# A helical minibinder against a CRAL-TRIO domain

A tyrosine stands out on one helix of this site, offering a ring to pack against and a hydroxyl for hydrogen bonding, with hydrophobic side chains and lysines nearby. It belongs to our target, a CRAL-TRIO domain-containing protein from Pancrustacea.

Target sequence: MKKARYERLLRRAKTEDLTEVSGIGCLYQSGVDRLGRPVVVFVGKWFPFNKINLDKALLYLIMLLDPIVKGDYVIAYFHTLTSNSNYPSFSWLKDVYNVLPYKYKKNLKAFYIMMTWWFTTFMAPAIKQKVHSLPGVEYLYTVMSPDQLEIPAFITEYDMTINGIRYFQPGAPT

Starting minibinder, 63 residues: PPSSGFLSLYQALLLLLLIVYDALAREGGAAARAEAREVKRFIKEVKREKRREERRVRRRRRR

This is the structural model for those sequences.
């Protein structure tokens, strides 16, 4: 039953015009990592959750990822400078979680998350601790060549502002 | 010891759900609190599925 629904969604994705989603540029494959695994990038700031056709967003996600998830793959999610208008609703997240076949879970080998420090200022302490332990963008360069990683300039500029300040301060932050 | 910057799918999903939960808790109001309770319940379901998946992986590694 779940597999049948997924296959119907995949067939629709191949026949519908999804350019209103693909043209945003918030979800795409950015080459491969140093192990040859496809890297999927999601730019949270650019996802217009409250204004986009969410059915088409799911169809585009499936169309892009279906051929990729047949083998090992990696996701890089950039939460940098996202706001309330960019947050996916819980109901949509749950629908995505429930509709995707097991190969999406099985073959995901790494998930990178980039967060803004401003967002973490208001989080519960346990969440803050996890987010603060996440590396900056420079860790992506250790797992993929810089010429393979295509991310918007605002992300690297923001990361340099935050991490550059910390690297120059005496007595490294804890 | 985990490698820097990488999470399993379940770790990433749980982190994102906690972020959503925290945002709802800060918003306040009856509707936001109701949705936050549903998110917390779903977090528990994801944790149970993660444990089931870990058992499946261990069984496949054994002959």
């Amino acid at each position: 039953m779940k597999k049948a629904r997924y296959e119907r969604l995949l067939r629709r994705a191949k026949t519908e015009d999804l350019t209103e989603v693909s043209g945003i540029g918030c979800l795409y494959q950015s080459g491969v990592d140093r192990l040859g695994r496809p890297v999927v990038v999601f730019v949270g700031k650019w996802f217009p959750f409250n204004k986009i056709n969410l059915d088409k967003a799911l169809l585009y996600l499936i169309m892009l990822l279906d051929p990729i998830v047949k083998g090992d793959y990696v996701i890089a999610y950039f939460h940098t400078l996202t706001s309330n208008s960019n947050y996916p609703s819980f109901s949509w997240l749950k629908d995505v979680y429930n509709v995707l076949p097991y190969k999406y879970k099985k073959n995901l080998k790494a998930f990178y998350i980039m967060m803004t420090w401003w967002f973490t200022t208001f989080m519960a302490p346990a969440i803050k601790q996890k987010v603060h332990s996440l590396p900056g963008v420079e860790y992506l360069y250790t797992v993929m060549s810089p010429d393979q990683l295509e991310i918007p300039a605002f992300i690297t500029e923001y990361d340099m502002t935050i991490n550059g300040i910390r690297y120059f301060q005496p007595g490294a932050p804890t | 010891p985990p490698s820097s910057g990488f999470l399993s799918l379940y770790q990433a999903l749980l982190l994102l759900l906690l972020i959503v939960y925290d945002a709802l808790a800060r918003e306040g109001g009856a509707a936001a609190r109701a949705e936050a309770r549903e998110v917390k319940r779903f977090i528990k379901e994801v944790k149970r599925e993660k444990r089931r998946e870990e058992r499946r992986v261990r069984r496949r590694r054994r002959r």

The binder's first helix lies across target residues including Phe111, Ile113 and that tyrosine, Tyr97, while its second runs past the target's Phe90, Tyr97 and Tyr102. All structures and binding effects here are computed rather than measured, and may be mistaken. Each design is compared with its parent, the best design up to that point.

## Leu15 to Phe

Leu15 to Phe is predicted to be advantageous and is carried forward. In the first helix, leucine touches only the target's Ile113, whereas phenylalanine also reaches Tyr77, Met115 and Val131. The ring probably fills this hydrophobic patch better, although binder Ile19 and Asp22 lose contacts with target methionines.

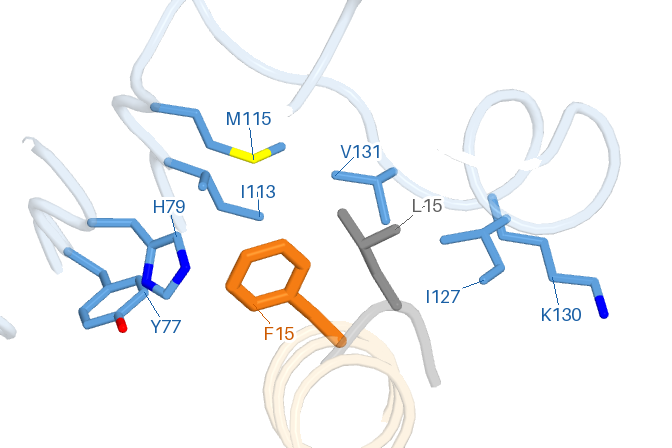
Leu15 to Phe, with the old side chain gray, the new one orange, and target residues including Tyr77, Ile113, Met115 and Val131 blue. Here and below, any dashes link polar atoms that lie close in one sampled model; the text follows the consensus of the predictions, so the two can differ.

## Glu35 to Asp

With Glu35 to Asp, the design scores below the parent and is dropped. This second-helix glutamate only grazes target Phe90, yet the aspartate variant cannot be placed reliably. So light a contact does not explain the loss.

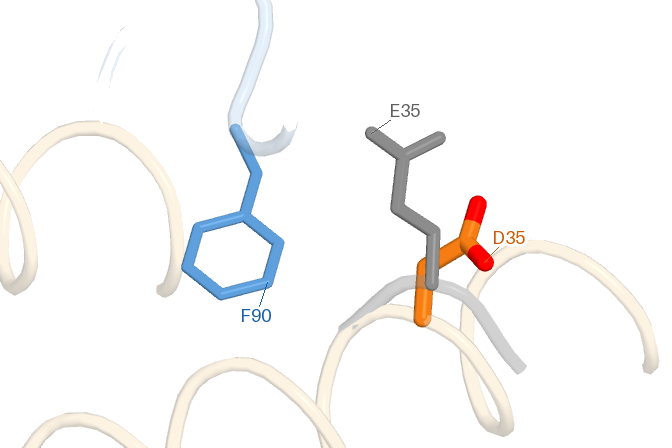
Glu35 to Asp beside target Phe90.

## Leu17 to Ile

The predicted effect of Leu17 to Ile is negative, so leucine stays. It rests against target Phe90 and Leu93, while isoleucine leaves the binding mode uncertain. Branching next to the backbone may suit both this surface and the helix less well.

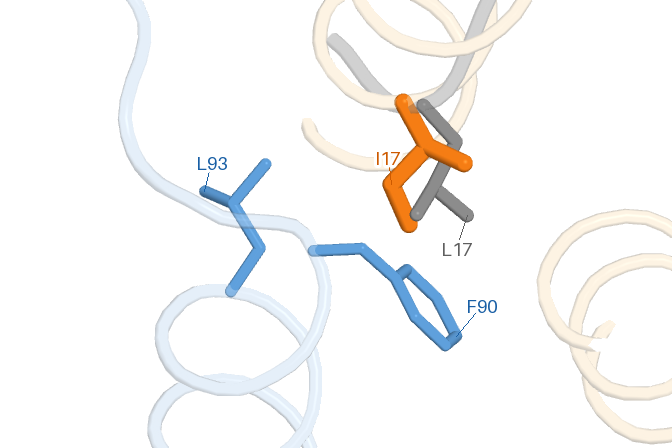
Leu17 to Ile with target Phe90 and Leu93.

## Leu18 to Asn

Leu18 to Asn is predicted to be tolerated, but brings no gain and is not kept. Leucine's contact with target Ile127 disappears, as does that of binder Leu16 with target Tyr77, suggesting that neither is essential here.

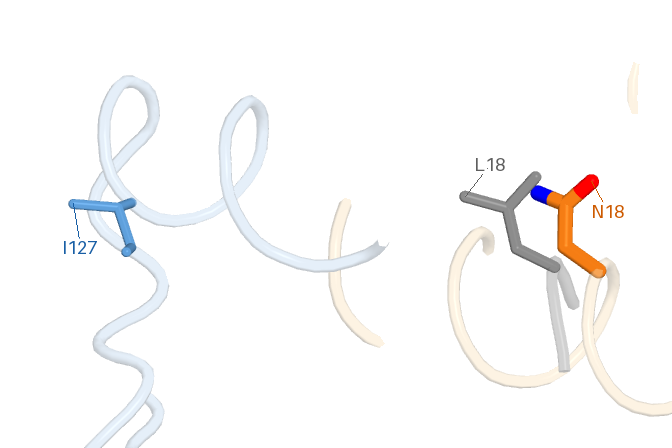
Leu18 to Asn near target Ile127.

## Leu9 to Phe and Leu18 to His

Combining Leu9 to Phe with Leu18 to His strengthens the modelled interaction, giving a new parent. Phe9 keeps the target's Lys105 and Leu108 and trades Tyr104 for Tyr97. His18 retains target Ile127 and adds Lys130. Aromatic packing on the tyrosine could help, as could a polar ring beside the lysine, but their contributions cannot be separated.

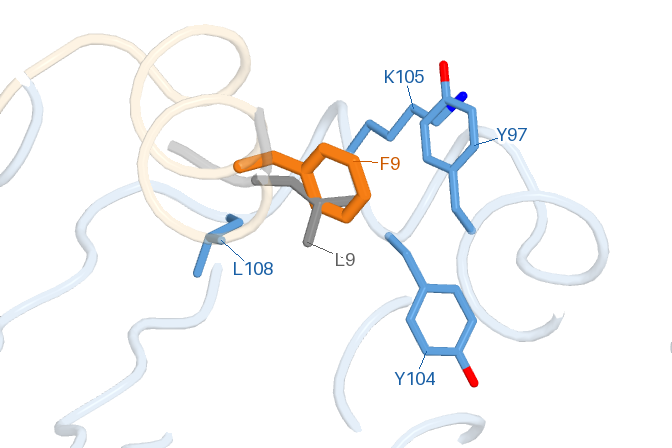
Leu9 to Phe among target Tyr97, Tyr104, Lys105 and Leu108.

## Pro1 to His and Phe6 to Gln

Pro1 to His with Phe6 to Gln scores level with the parent, which stands. Neither residue at the binder's N terminus engages the target steadily. Gln6 preserves packing against target Tyr102 and Lys105, loses Lys106 and forms a backbone hydrogen bond with Lys105. An aromatic ring seems dispensable here.

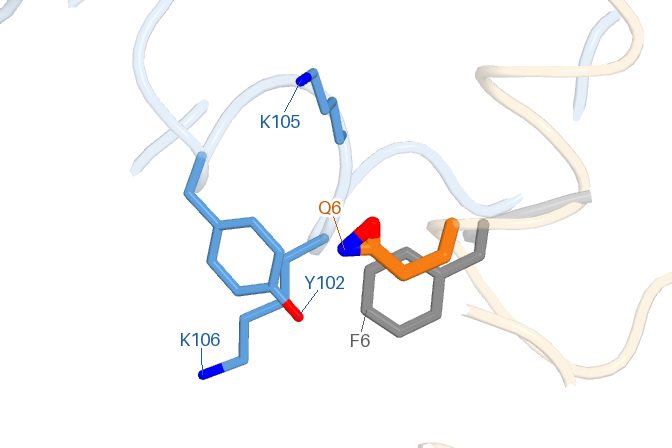
Phe6 to Gln with target Tyr102, Lys105 and Lys106.

## Leu13 to Met

Leu13 to Met is predicted to be severely damaging, and the parent is retained. Leucine, midway along the first helix, leans on target Tyr97; with methionine, no dependable arrangement of the complex emerges. That contact alone does not explain so large an effect from a conservative mutation.

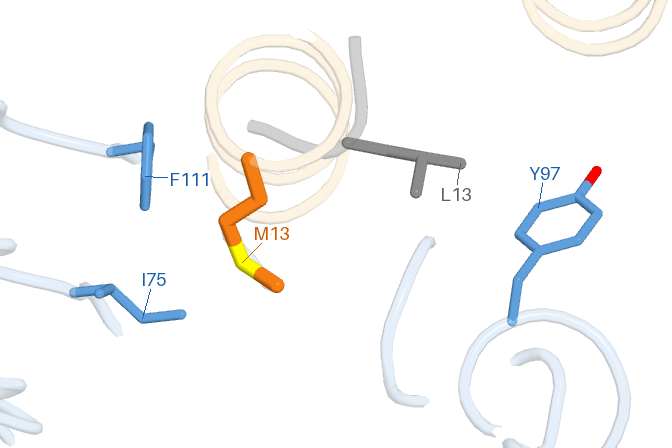
Leu13 to Met, with the variant laid onto the parent's pose, near target Ile75, Tyr97 and Phe111.

## Arg61 to Ala

Arg61 to Ala leaves the modelled interaction essentially unchanged and is not adopted. At this far end of the second helix, neither side chain makes lasting contact with the target.

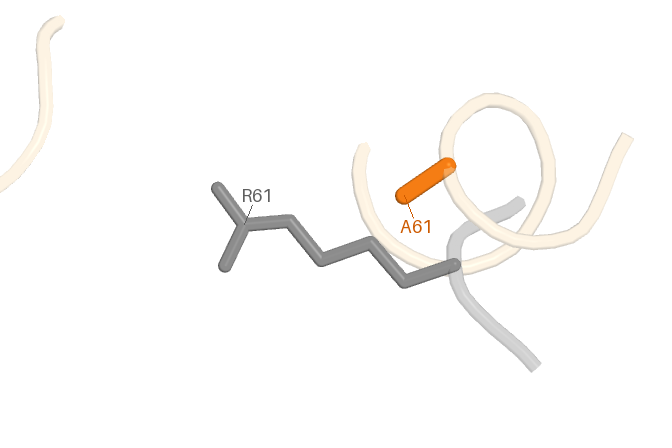
Arg61 to Ala, with no target residue close enough to draw.

## Ser4 to Ala

The predicted effect of Ser4 to Ala is neutral, so serine remains. It brushes target Leu108 from the start of the first helix, and alanine gives up that marginal contact at no evident cost.

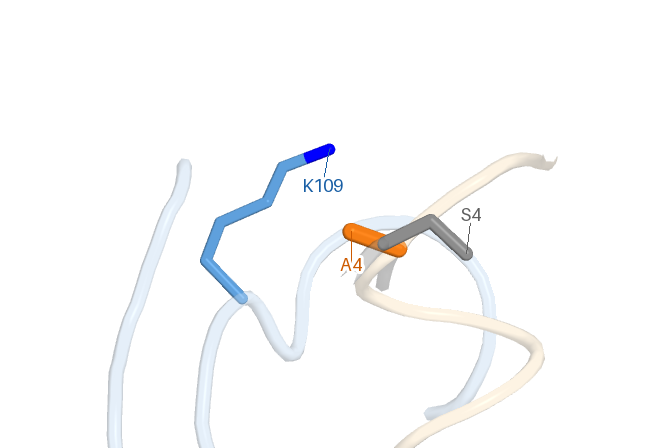
Ser4 to Ala near target Lys109.

## Ser8 to Ala, Gln11 to Asn and Val20 to Ala

The design with Ser8 to Ala, Gln11 to Asn and Val20 to Ala is expected to be a stronger binder and becomes the parent. Ala8 stays against target Leu108 but loses Ala110 and serine's hydrogen bond to the Lys109 backbone. Where Gln11 skims target His132, Asn11 lies against Lys130 and hydrogen bonds to its backbone. Ala20 exchanges packing on target Phe90 for a light touch on Tyr87.

Nearby, binder Leu16 leaves target Leu93, regains Tyr77 and makes a backbone hydrogen bond to Tyr87. Smaller side chains may let the helix settle better, though no single mutation can take the credit.

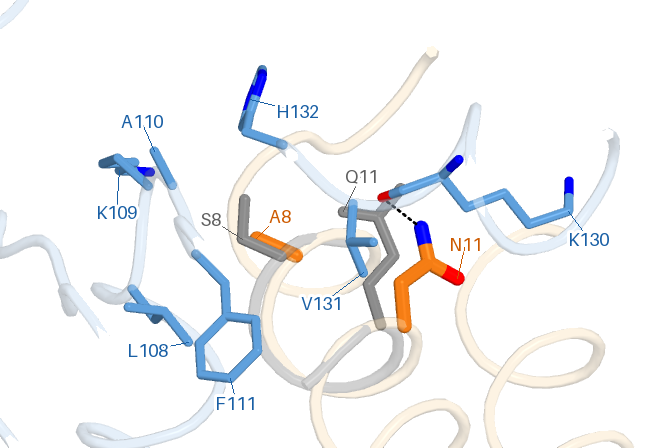
Ser8 to Ala and Gln11 to Asn, with target residues including Leu108, Lys109, Ala110, Lys130 and His132.

## Phe6 to Asp

Phe6 to Asp scores above the parent and is kept. The ring's packing against target Tyr102 and Lys105 gives way to a salt bridge with Lys109. Elsewhere, binder Tyr10 picks up target Lys105, and binder Glu53 and Arg60 gain contacts with Tyr102. Since the earlier design with neutral glutamine here made no difference, the benefit plausibly comes from negative charge beside a lysine-rich stretch.

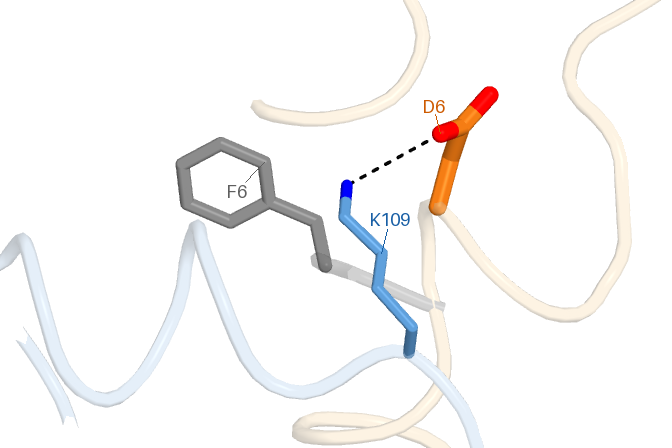
Phe6 to Asp beside target Lys109, with the old binder laid onto the new pose.

## Arg26 to Gln

Arg26 to Gln scores about the same as the parent and is left behind. Arginine only just reaches target Phe119 and glutamine has no stable partner, so this end of the first helix appears to contribute little.

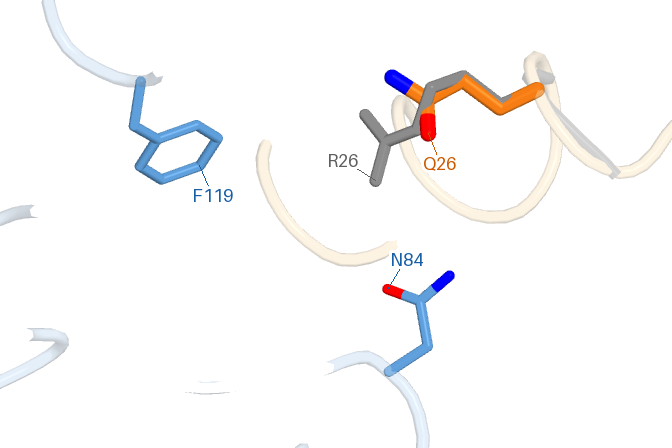
Arg26 to Gln with target Asn84 and Phe119.

## Phe15 to Glu and Glu53 to Asn

The modelled interaction gets much weaker with Phe15 to Glu and Glu53 to Asn, and both are discarded. In the parent, Phe15 nestles among target Ile113, Met115, Met123, Ile127 and Val131. Glutamate holds none of these, and the binder shifts. Asn53, in contrast, preserves the hydrogen bond and packing with target Tyr102. Putting a charge into the hydrophobic patch is the likelier cause, although neither mutation is tested alone.

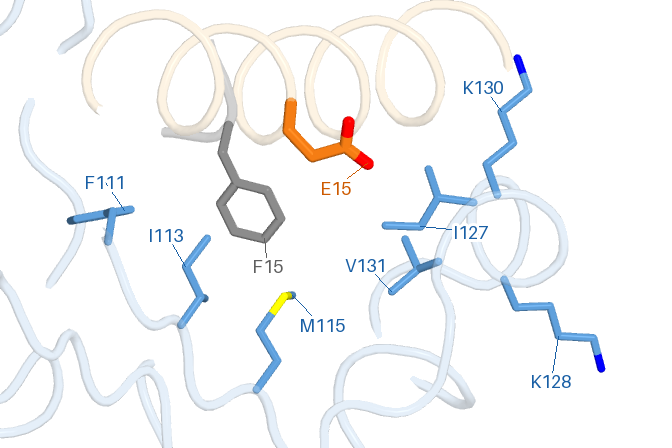
Phe15 to Glu among target residues including Ile113, Met115, Ile127 and Val131.

## Asp22 to Glu

Asp22 to Glu is predicted to be tolerated, without displacing the parent. Aspartate has no persistent target contact by this stage, and the extra methylene finds none either.

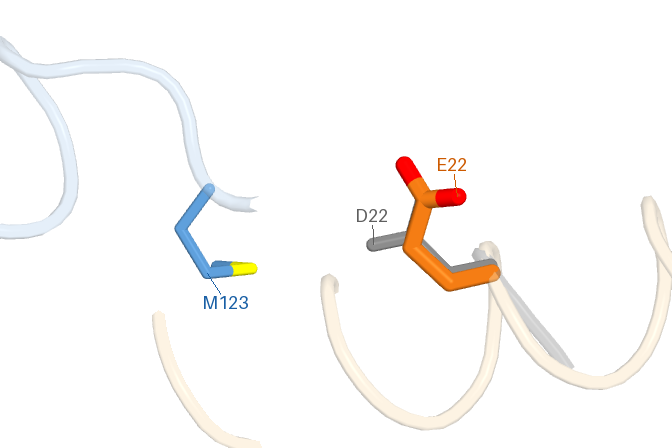
Asp22 to Glu near target Met123.

## Arg60 to Glu

Reversing a charge with Arg60 to Glu has a neutral predicted effect and is not carried forward. Arginine's hydrogen bond to target Tyr102 goes unreplaced. Near the binder's tail, that bond is probably exposed to water and worth little.

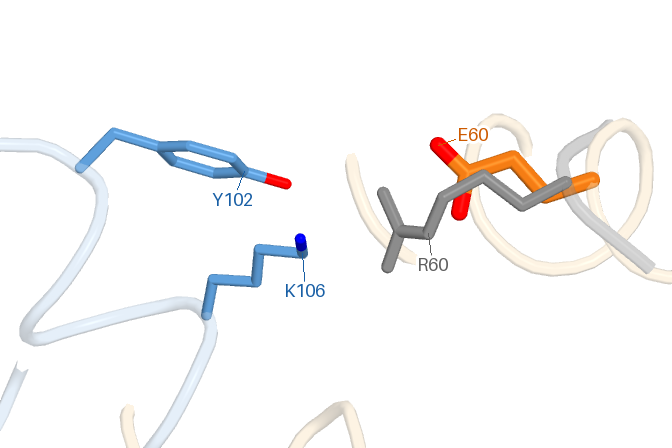
Arg60 to Glu with target Tyr102 and Lys106.

## Ala8 to Phe

Ala8 to Phe is expected to give a weaker binder, so alanine stays. In this parent it sits against target Leu108, Lys109 and Ala110, and phenylalanine keeps these while adding His132. The added contact does not explain the decline, but bulk may be awkward where the helix passes close to the target's strand.

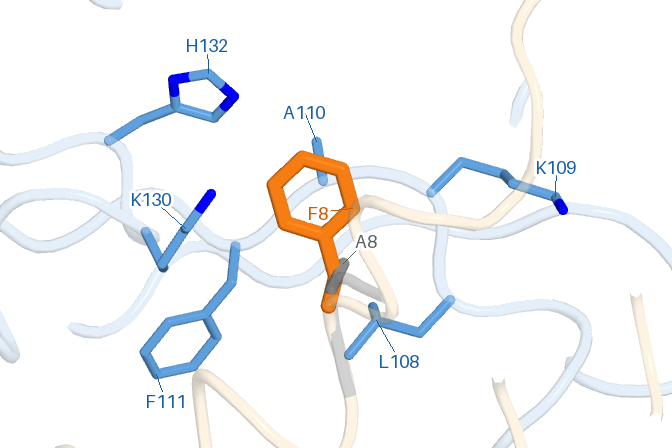
Ala8 to Phe with target residues including Leu108, Lys109, Ala110 and His132.

## Phe9 to Val, Glu35 to Tyr and Phe42 to Tyr

Together, Phe9 to Val, Glu35 to Tyr and Phe42 to Tyr score far below the parent and are dropped. In the parent, Phe9 contacts target Tyr97, Lys105 and Leu108, Phe42 covers target Phe90, Lys94 and Tyr97, and Glu35 skims Phe90. The variant has no trustworthy placement. Disturbing both rings around Tyr97 could be responsible, but so could position 35, where aspartate alone was unfavorable.

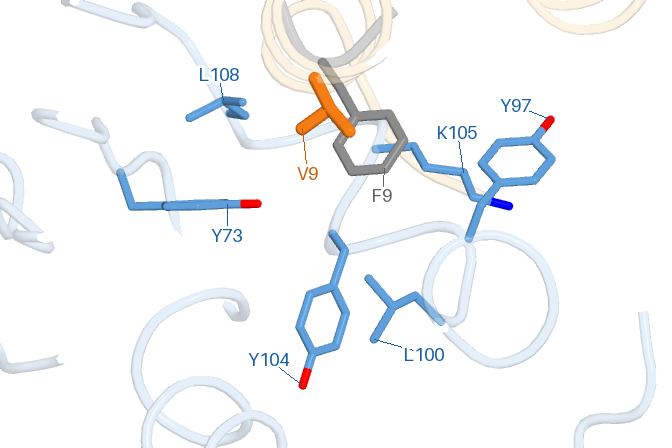
Phe9 to Val, with the variant laid onto the parent's pose, near target residues including Tyr97, Lys105 and Leu108.

## Leu13 to Met

On the present parent, Leu13 to Met is predicted to be advantageous and is kept. Methionine lies against target Tyr97, as leucine does. Around it, binder Val46 gains packing on Tyr97, binder Glu49 hydrogen bonds to it, and binder Phe9 reaches target Tyr104.

The same mutation scored far below its parent before positions 6, 8, 11 and 20 changed. Those changes may seat the helix so that the longer, flexible side chain fits, though the contacts do not establish this.

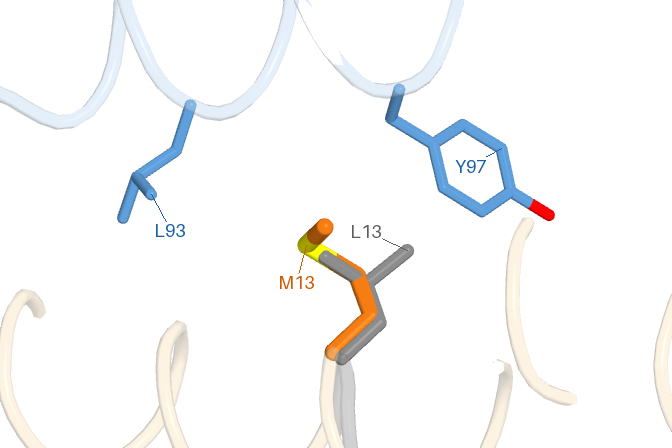
Leu13 to Met beside target Leu93 and Tyr97.

## What the predictions favor

That last design is the best overall and is expected to be a far stronger binder than the start, with a confidently modelled interface. It carries Phe6 to Asp, Ser8 to Ala, Leu9 to Phe, Gln11 to Asn, Leu13 to Met, Leu15 to Phe, Leu18 to His and Val20 to Ala.

Final sequence: PPSSGDLAFYNAMLFLLHIAYDALAREGGAAARAEAREVKRFIKEVKREKRREERRVRRRRRR

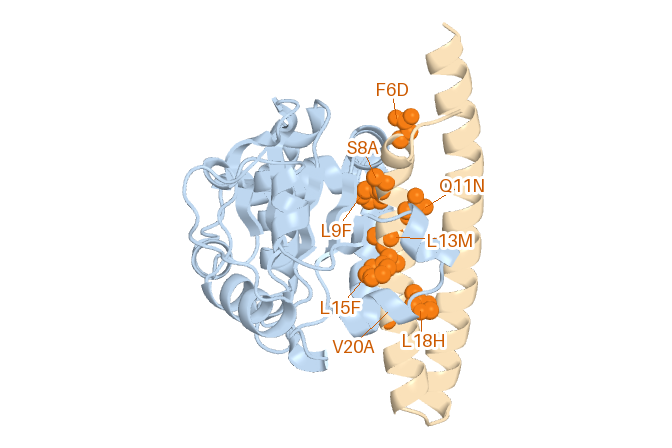
The whole final complex, with the target pale blue, the binder pale orange and side chains that differ from the start as orange spheres.

The predictions favor a hydrophobic core on the binder's first helix: phenylalanine at 15 for the target patch around Ile113, Met115 and Val131, and leucine at 17 against Phe90 and Leu93. Target Tyr97 is enclosed from both helices, by binder Phe9, Met13, Phe42 and Val46, with a hydrogen bond from Glu49. Methionine at 13 is favored only in the later background.

At the rim, they favor an acidic residue at 6 for target Lys109 and a small one at 8. Binder Asn11, His18 and Ala20, like Phe9, are supported only as parts of combinations, while positions 4, 22, 26, 60 and 61 accept the substitutions tried. The models argue against bulk at 8, isoleucine at 17 and aspartate at 35 and, less certainly, against a charge at 15 or altering the phenylalanines at 9 and 42 together.